An arginine on a helix of the target, a YpoC-like domain-containing protein from Staphylococcus, forms a salt bridge with the light chain of the starting antibody Fv. Beside it, a leucine lies against the heavy chain. All structures and binding effects here come from computation, not measurement.

Target sequence: MIDYKSQFLDLEHQLDALATKRLVGKPPSFELLDDYYHLLISYFKDINHISSIEALDDVHLIIKPFNLEERLTYILQRKHHYMGYQQMKTLKSELIKMHAAYRVRYEDDGAS

Starting design: VH: QVQLVQSGAEVKKPGSSVKVSCKASGGSISDYNFSWVRQAPGQGLEYLGWIFPILSNTKYNEKFKGRVTITADKSTSTAYMELSSLRSEDTAVYYCARGGSTKYSGDEPLAYWGQGTMVTVSS VL: DVVMTQSPLSLPVTLGQPASISCRSSQSLEDRGINSHLYWFQQRPGQSPRRLIYKNSIRDSGVPDRFSGSGSGTDFTLKISRVEAEDVGVYYCMQDFSDPPTFGQGTKLEIK

Predicted complex (target, then binder):
Amino acid sequence: MIDYKSQFLDLEHQLDALATKRLVGKPPSFELLDDYYHLLISYFKDINHISSIEALDDVHLIIKPFNLEERLTYILQRKHHYMGYQQMKTLKSELIKMHAAYRVRYEDDGAS
Amino acid sequence: QVQLVQSGAEVKKPGSSVKVSCKASGGSISDYNFSWVRQAPGQGLEYLGWIFPILSNTKYNEKFKGRVTITADKSTSTAYMELSSLRSEDTAVYYCARGGSTKYSGDEPLAYWGQGTMVTVSS
Amino acid sequence: DVVMTQSPLSLPVTLGQPASISCRSSQSLEDRGINSHLYWFQQRPGQSPRRLIYKNSIRDSGVPDRFSGSGSGTDFTLKISRVEAEDVGVYYCMQDFSDPPTFGQGTKLEIK
């Protein structure tokens, strides 16, 4: 059972502290950036109920942000860079919002 | 400790194609950038393109976009580069290279290099 | 394409003396105040290239500490504090800030 929200907040707290020191993209940040990337990919796979992100244009995705393949490509190229971290945060936020909207529309049958 | 082992030397005629393989040892290739770089005899290095096997996405140097195809087979841990419509100026040593330099998957380019594959294009 | 210009192209050095190789780009490689899109490679005679330095100044594992990289903007330098016989070869800089990645023309280091 993965508590994604708590784990993202913990990593972001550490990475944002490094960012104020201009250390994101330097060795102190590399392990944290790798952890963030893996958490992001794990979350993306879980909310879409898939086991692989290979060939995304051939897969029917429940939660698919705009320009996903191009954005993931940028992240793969630049995850050890400041802008790679910013893109990962942006994608994480979009996934959370889209997943929440999906759940309200299709999984929440509340009786209020 | 990654080792990249490339296929053997090739002699080709103009107008034909060549497909060079690059087999990686030491684990999954999914999360790593695989790049292809060539070196004509007595010349410097020229970047051809890359693939991230996890997405099966590629990017090519515009100079070669119409002639180069880069693929990967995760089940055999092998990357491939195919160059079509060969010309004499394509005579070069072709290198594959993998990104990453730590226990974590990474995208820092050209960390580990294959031994090179000589491709000679002559009539 | 970004042009990478190395100087000198030929560098004879006395064993045990320092060596310095310059690399200049046709446009700034600075990414939001960070100069991390510059790499250095060594190609010993008859061998494949080997990455020495990534992200401008970070030595790869197994690279002796007599090698150092520095620079910013358009001007970058590889220094060897004391040249050893095993350092003979051709040295290339490379940028990956702008597509396609491009290499300098190489600097041949020789023991005189």

Numbering is sequential along each chain, not by an antibody scheme. Binder residues are marked heavy-chain or light-chain.

## Mutant 1

Q: Consider heavy-chain Y104L and S105T in CDR-H3, where the tyrosine rests against target E31 and the serine grazes D34. Do they raise, lower, or preserve binding?

A: They lower predicted binding. No reliable bound structure emerges, so the cause stays open.

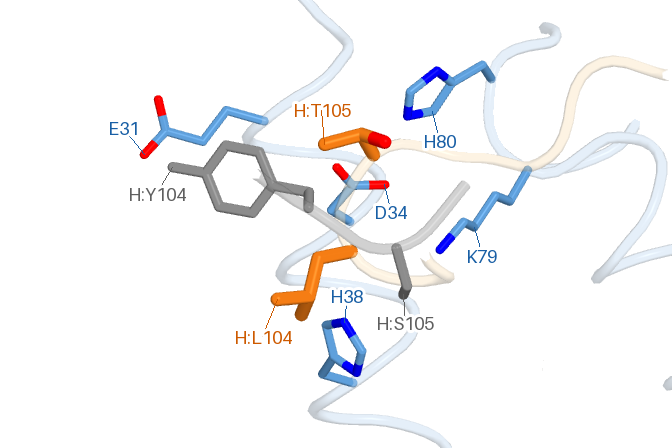
Heavy-chain Y104L and S105T near target E31 and D34, with old side chains gray, new ones orange and target residues blue. The close-ups each come from a single predicted structure, whose polar contacts are dashed; only those that persist from model to model count as bonds in the text.

## Mutant 2

Q: What's the likely effect of heavy-chain F52L and L55E in CDR-H2? The phenylalanine covers target L76 and Q77, and the leucine meets target I53, L72 and L76.

A: Likely a loss in predicted binding. Burying a charged glutamate among hydrophobic side chains is plausibly costly, though F52L may contribute.

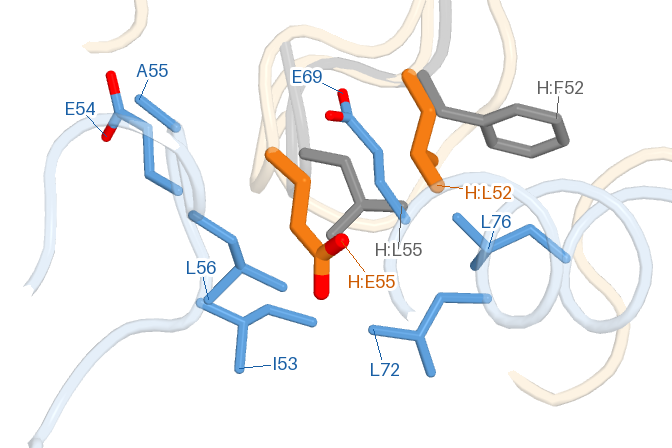
Heavy-chain F52L and L55E, overlaid on the earlier complex near target I53, L72 and L76.

## Mutant 3

Q: What's the binding verdict on light-chain I58Y and D96Q? The CDR-L2 isoleucine touches target P27 and F30, while the CDR-L3 aspartate makes the salt bridge to target R78.

A: Unfavorable: weaker computed binding. Neutral glutamine cannot keep the salt bridge, and tyrosine may crowd the isoleucine's spot.

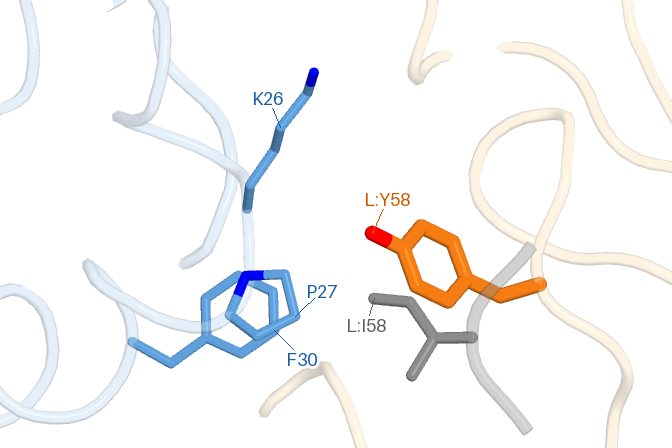
Light-chain I58Y beside target P27 and F30.

## Mutant 4

Q: Heavy-chain Y104 leans on target E31, and light-chain S36 in CDR-L1 brushes target H81. True or false: mutating them, Y104P and S36A, would outperform the running best.

A: False, it is predicted to underperform. Both replacements of this tyrosine accompany losses, suggesting its ring helps, but neither is tested alone.

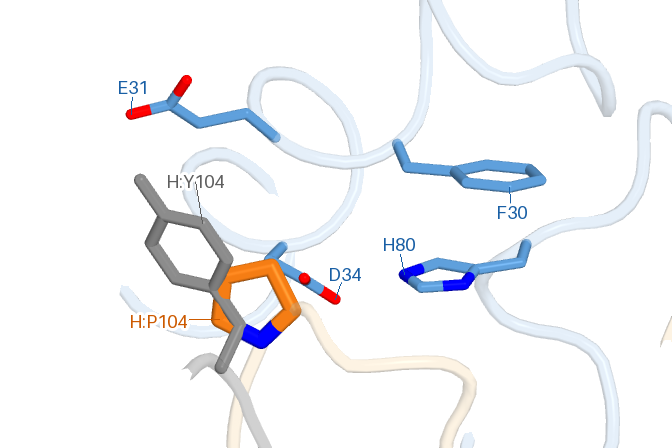
Heavy-chain Y104P near target F30, E31 and D34.

## Mutant 5

Q: May I ask whether heavy-chain D31L and S56W reduce the binder's hold? The CDR-H1 aspartate just reaches target Y37 and H38, and the CDR-H2 serine skims target E54.

A: Yes, the modelled hold is reduced. Such faint contacts do not explain why.

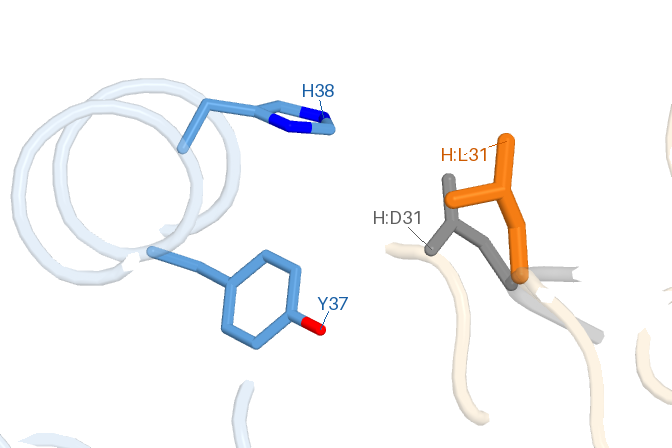
Heavy-chain D31L, overlaid on the earlier complex near target Y37 and H38.

## Mutant 6

Q: Would you call heavy-chain W50N, I54M and E108N with light-chain S36Q a gain or a loss? In CDR-H2, the tryptophan covers target T73 and Q77, and the isoleucine target I53 and L76. The CDR-H3 glutamate and the serine graze target H80 and H81, respectively.

A: Seemingly a loss, as computed. Like the preceding mutants, it has no dependable bound structure, and blame cannot be divided among the mutations.

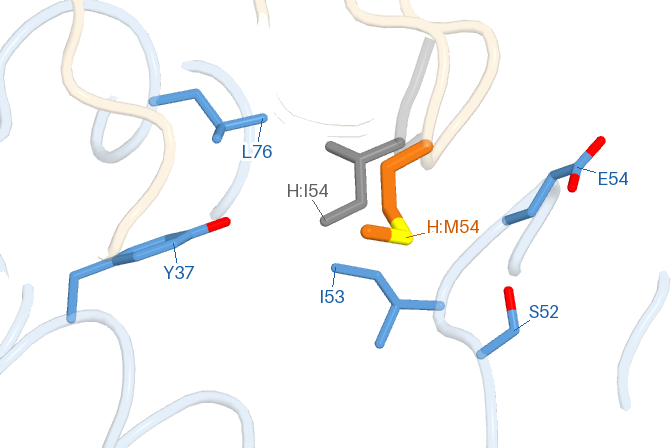
Heavy-chain I54M, overlaid on the earlier complex near target I53, E54 and L76.

## Mutant 7

Q: Consider heavy-chain W50V and F52T with light-chain I34M and K55S. The two rings span target T73, L76 and Q77, and the CDR-L1 isoleucine brushes target V24. The CDR-L2 lysine touches target F30 and hydrogen-bonds to H81 and the H80 backbone. Does binding rise, fall, or hold?

A: Predicted binding rises, making this the running best. The binder shifts position. Heavy-chain V50 hardly reaches the target, but T52 touches target L76 and hydrogen-bonds to Q77. Light-chain M34 meets target R22 and Y82, while light-chain S55 only grazes target G25. Smaller side chains may let the loops settle differently, as heavy-chain N33 now bonds to the target L76 backbone.

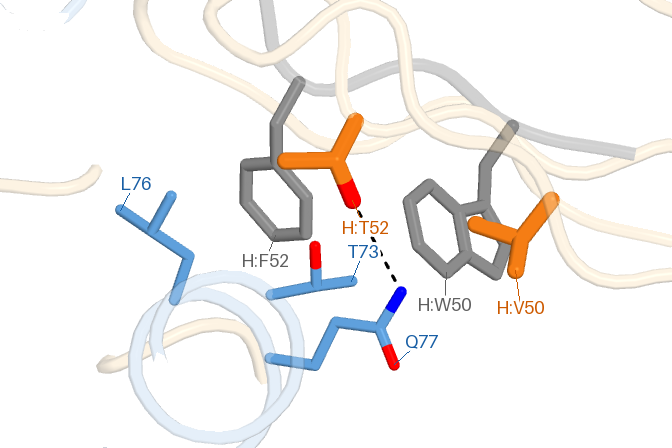
Heavy-chain W50V and F52T beside target T73, L76 and Q77.

## Mutant 8

Q: What's the likely effect of heavy-chain L55H and light-chain G33Q? The leucine now lies against target L56, L72, T73 and L76, and the CDR-L1 glycine skims target R22.

A: Likely a loss in modelled binding. Histidine, like glutamate, may be too polar for this patch, although replacing glycine could also strain its loop.

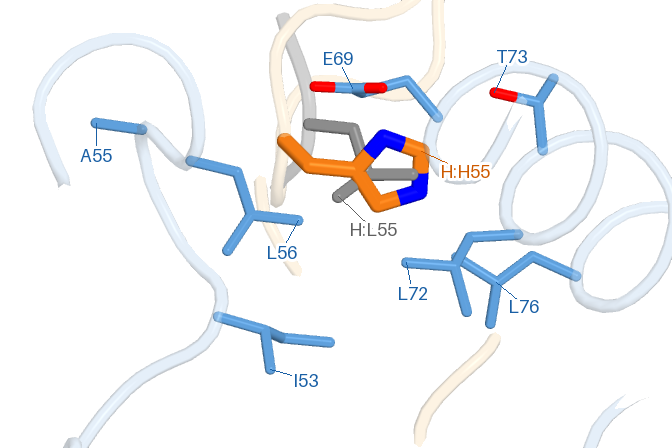
Heavy-chain L55H among target L56, L72, T73 and L76.

## Mutant 9

Q: What's the verdict on light-chain D31H and Y54L? The CDR-L1 aspartate touches target M83 and hydrogen-bonds to its backbone, while the framework tyrosine brushes target F30.

A: Unfavorable: far weaker predicted binding, with no trustworthy placement on the target. Perhaps the bulkier histidine cannot reproduce that backbone bond.

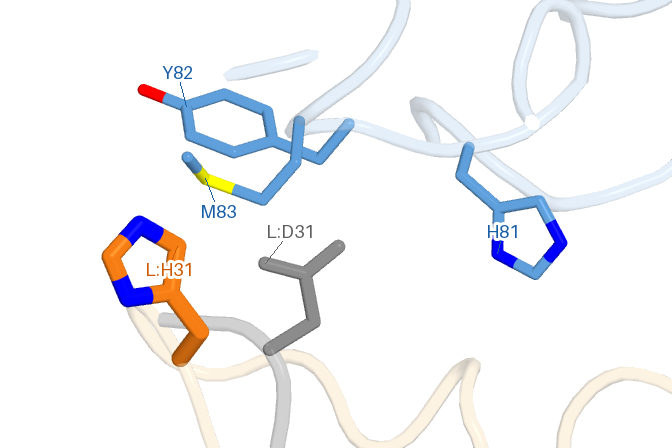
Light-chain D31H near target Y82 and M83.

## Mutant 10

Q: True or false: heavy-chain T52V with light-chain S55N would outperform the running best. The threonine touches target L76 and bonds to Q77, and the serine just reaches target G25.

A: True, it is predicted to, and both mutations carry forward. Valine nestles against target T73, L76 and Q77, and asparagine hydrogen-bonds to the target G25 backbone. Swapping threonine's hydroxyl for a methyl may gain enough packing to repay its lost bond.

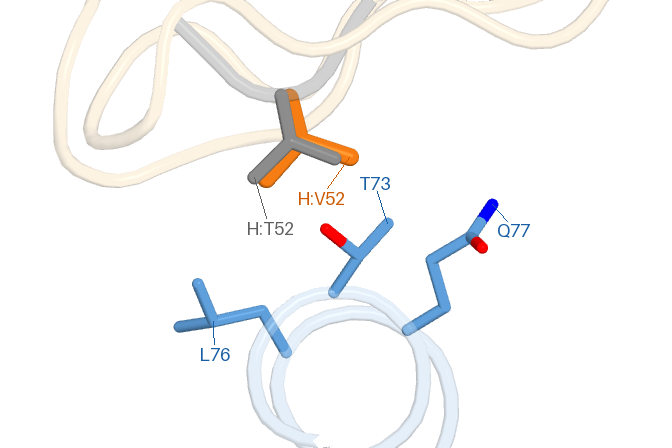
Heavy-chain T52V beside target T73, L76 and Q77.

## Mutant 11

Q: If you don't mind my asking, do heavy-chain L55V and light-chain H37Y loosen the hold? Here the leucine meets target I53, L72, T73 and L76. The CDR-L1 histidine hydrogen-bonds to target R78 and touches H81.

A: No, the computed hold becomes firmer, giving a new running best. Valine keeps those neighbors except target I53. Tyrosine lies against target R78 and H81, bonding to the latter. Since valine adds no partner, the larger ring may be what helps.

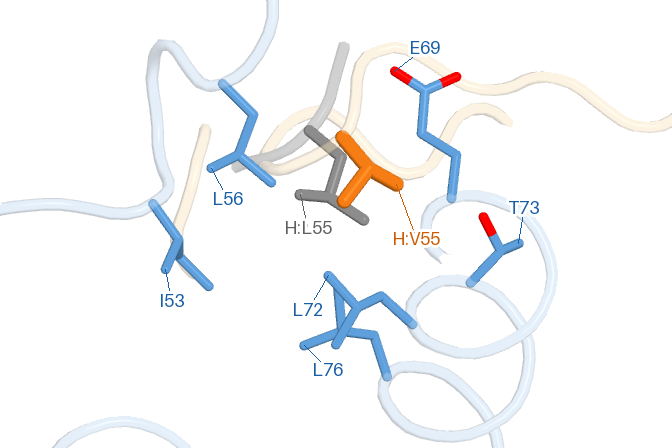
Heavy-chain L55V near target I53, L72, T73 and L76.

## Mutant 12

Q: Would you kindly judge heavy-chain I54M with E108Y: gain or loss? The isoleucine contacts target I53 and L76, and the glutamate now hydrogen-bonds to target H81.

A: Seemingly a gain in predicted binding, and both are kept. Methionine adds contact with target E54. Tyrosine rests against target F30 and H81 and bonds to the G25 backbone, so its ring plausibly suits these aromatic neighbors. I54M also appears in the weaker mutant 6, so its own contribution is uncertain.

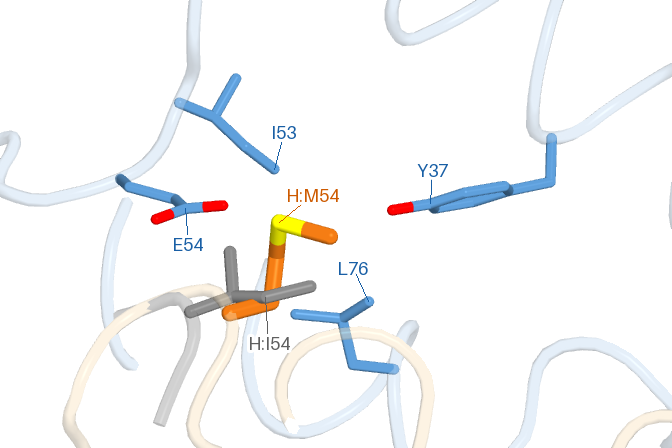
Heavy-chain I54M beside target I53, E54 and L76.

## Mutant 13

Q: Consider heavy-chain Y108T and light-chain N55S. Both old residues bond to the target G25 backbone, and the tyrosine also contacts target F30 and H81. Is binding raised, lowered, or preserved?

A: Predicted binding is sharply lowered. Serine keeps the bond to target G25 and adds one to K26, whereas threonine merely grazes target H81. Losing the tyrosine is therefore the likelier cause.

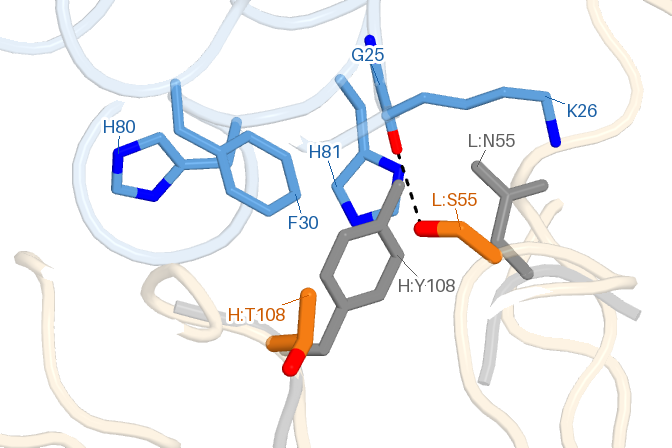
Heavy-chain Y108T and light-chain N55S near target G25, F30 and H81.

## Mutant 14

Q: What's the likely effect of heavy-chain N33V and V55L? The CDR-H1 asparagine bonds to the target L76 backbone, and the valine touches target L72, T73 and L76.

A: Likely no real change in computed binding, so the running best stands. The new valine meets target Q77, and leucine extends to target I53 and L56. Extra packing may offset the lost hydrogen bond.

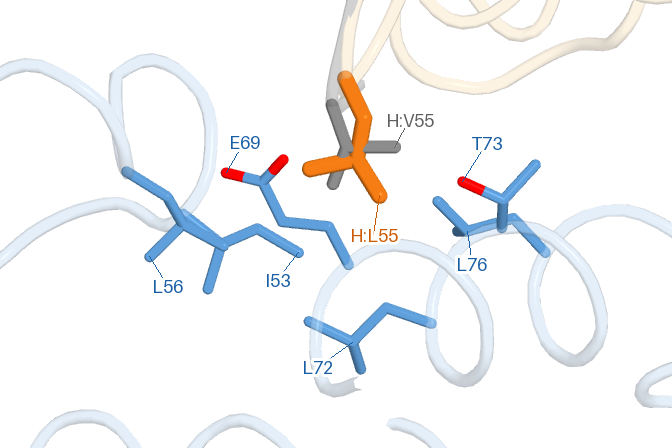
Heavy-chain V55L among target I53, L56, L72 and L76.

## What the target wants

Mutant 12 is the overall best, predicted to bind far better than the start, with a confidently modelled interface. It carries heavy-chain W50V, F52V, I54M, L55V and E108Y, plus light-chain I34M, H37Y and K55N.

Final design: VH: QVQLVQSGAEVKKPGSSVKVSCKASGGSISDYNFSWVRQAPGQGLEYLGVIVPMVSNTKYNEKFKGRVTITADKSTSTAYMELSSLRSEDTAVYYCARGGSTKYSGDYPLAYWGQGTMVTVSS VL: DVVMTQSPLSLPVTLGQPASISCRSSQSLEDRGMNSYLYWFQQRPGQSPRRLIYNNSIRDSGVPDRFSGSGSGTDFTLKISRVEAEDVGVYYCMQDFSDPPTFGQGTKLEIK

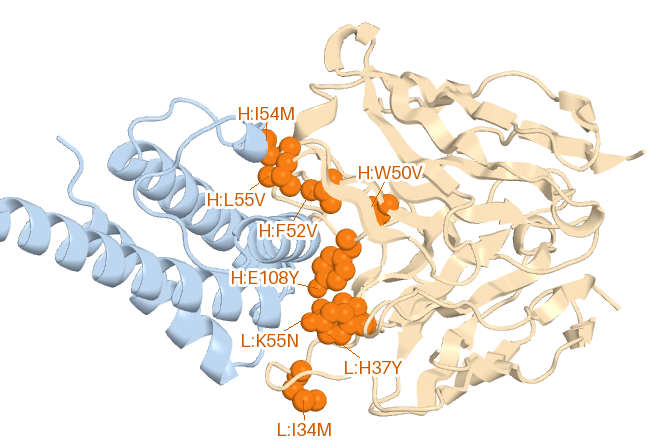
The final complex, with the target pale blue, the binder pale orange and side chains that differ from the start as orange spheres.

Because mutations always come in groups, each preference is an inference. The predictions favor nonpolar, nonaromatic side chains at heavy-chain 52, 54 and 55, around target L76. They favor tyrosines at heavy-chain 108 and light-chain 37, both against target H81, and a hydrogen-bonding residue at light-chain 55 for the target G25 backbone.

They also favor keeping light-chain D96 for target R78 and light-chain D31 beside target M83. They disfavor charged or polar residues at heavy-chain 55, and replacing the tyrosine at heavy-chain 104 or, especially, 108 with something smaller.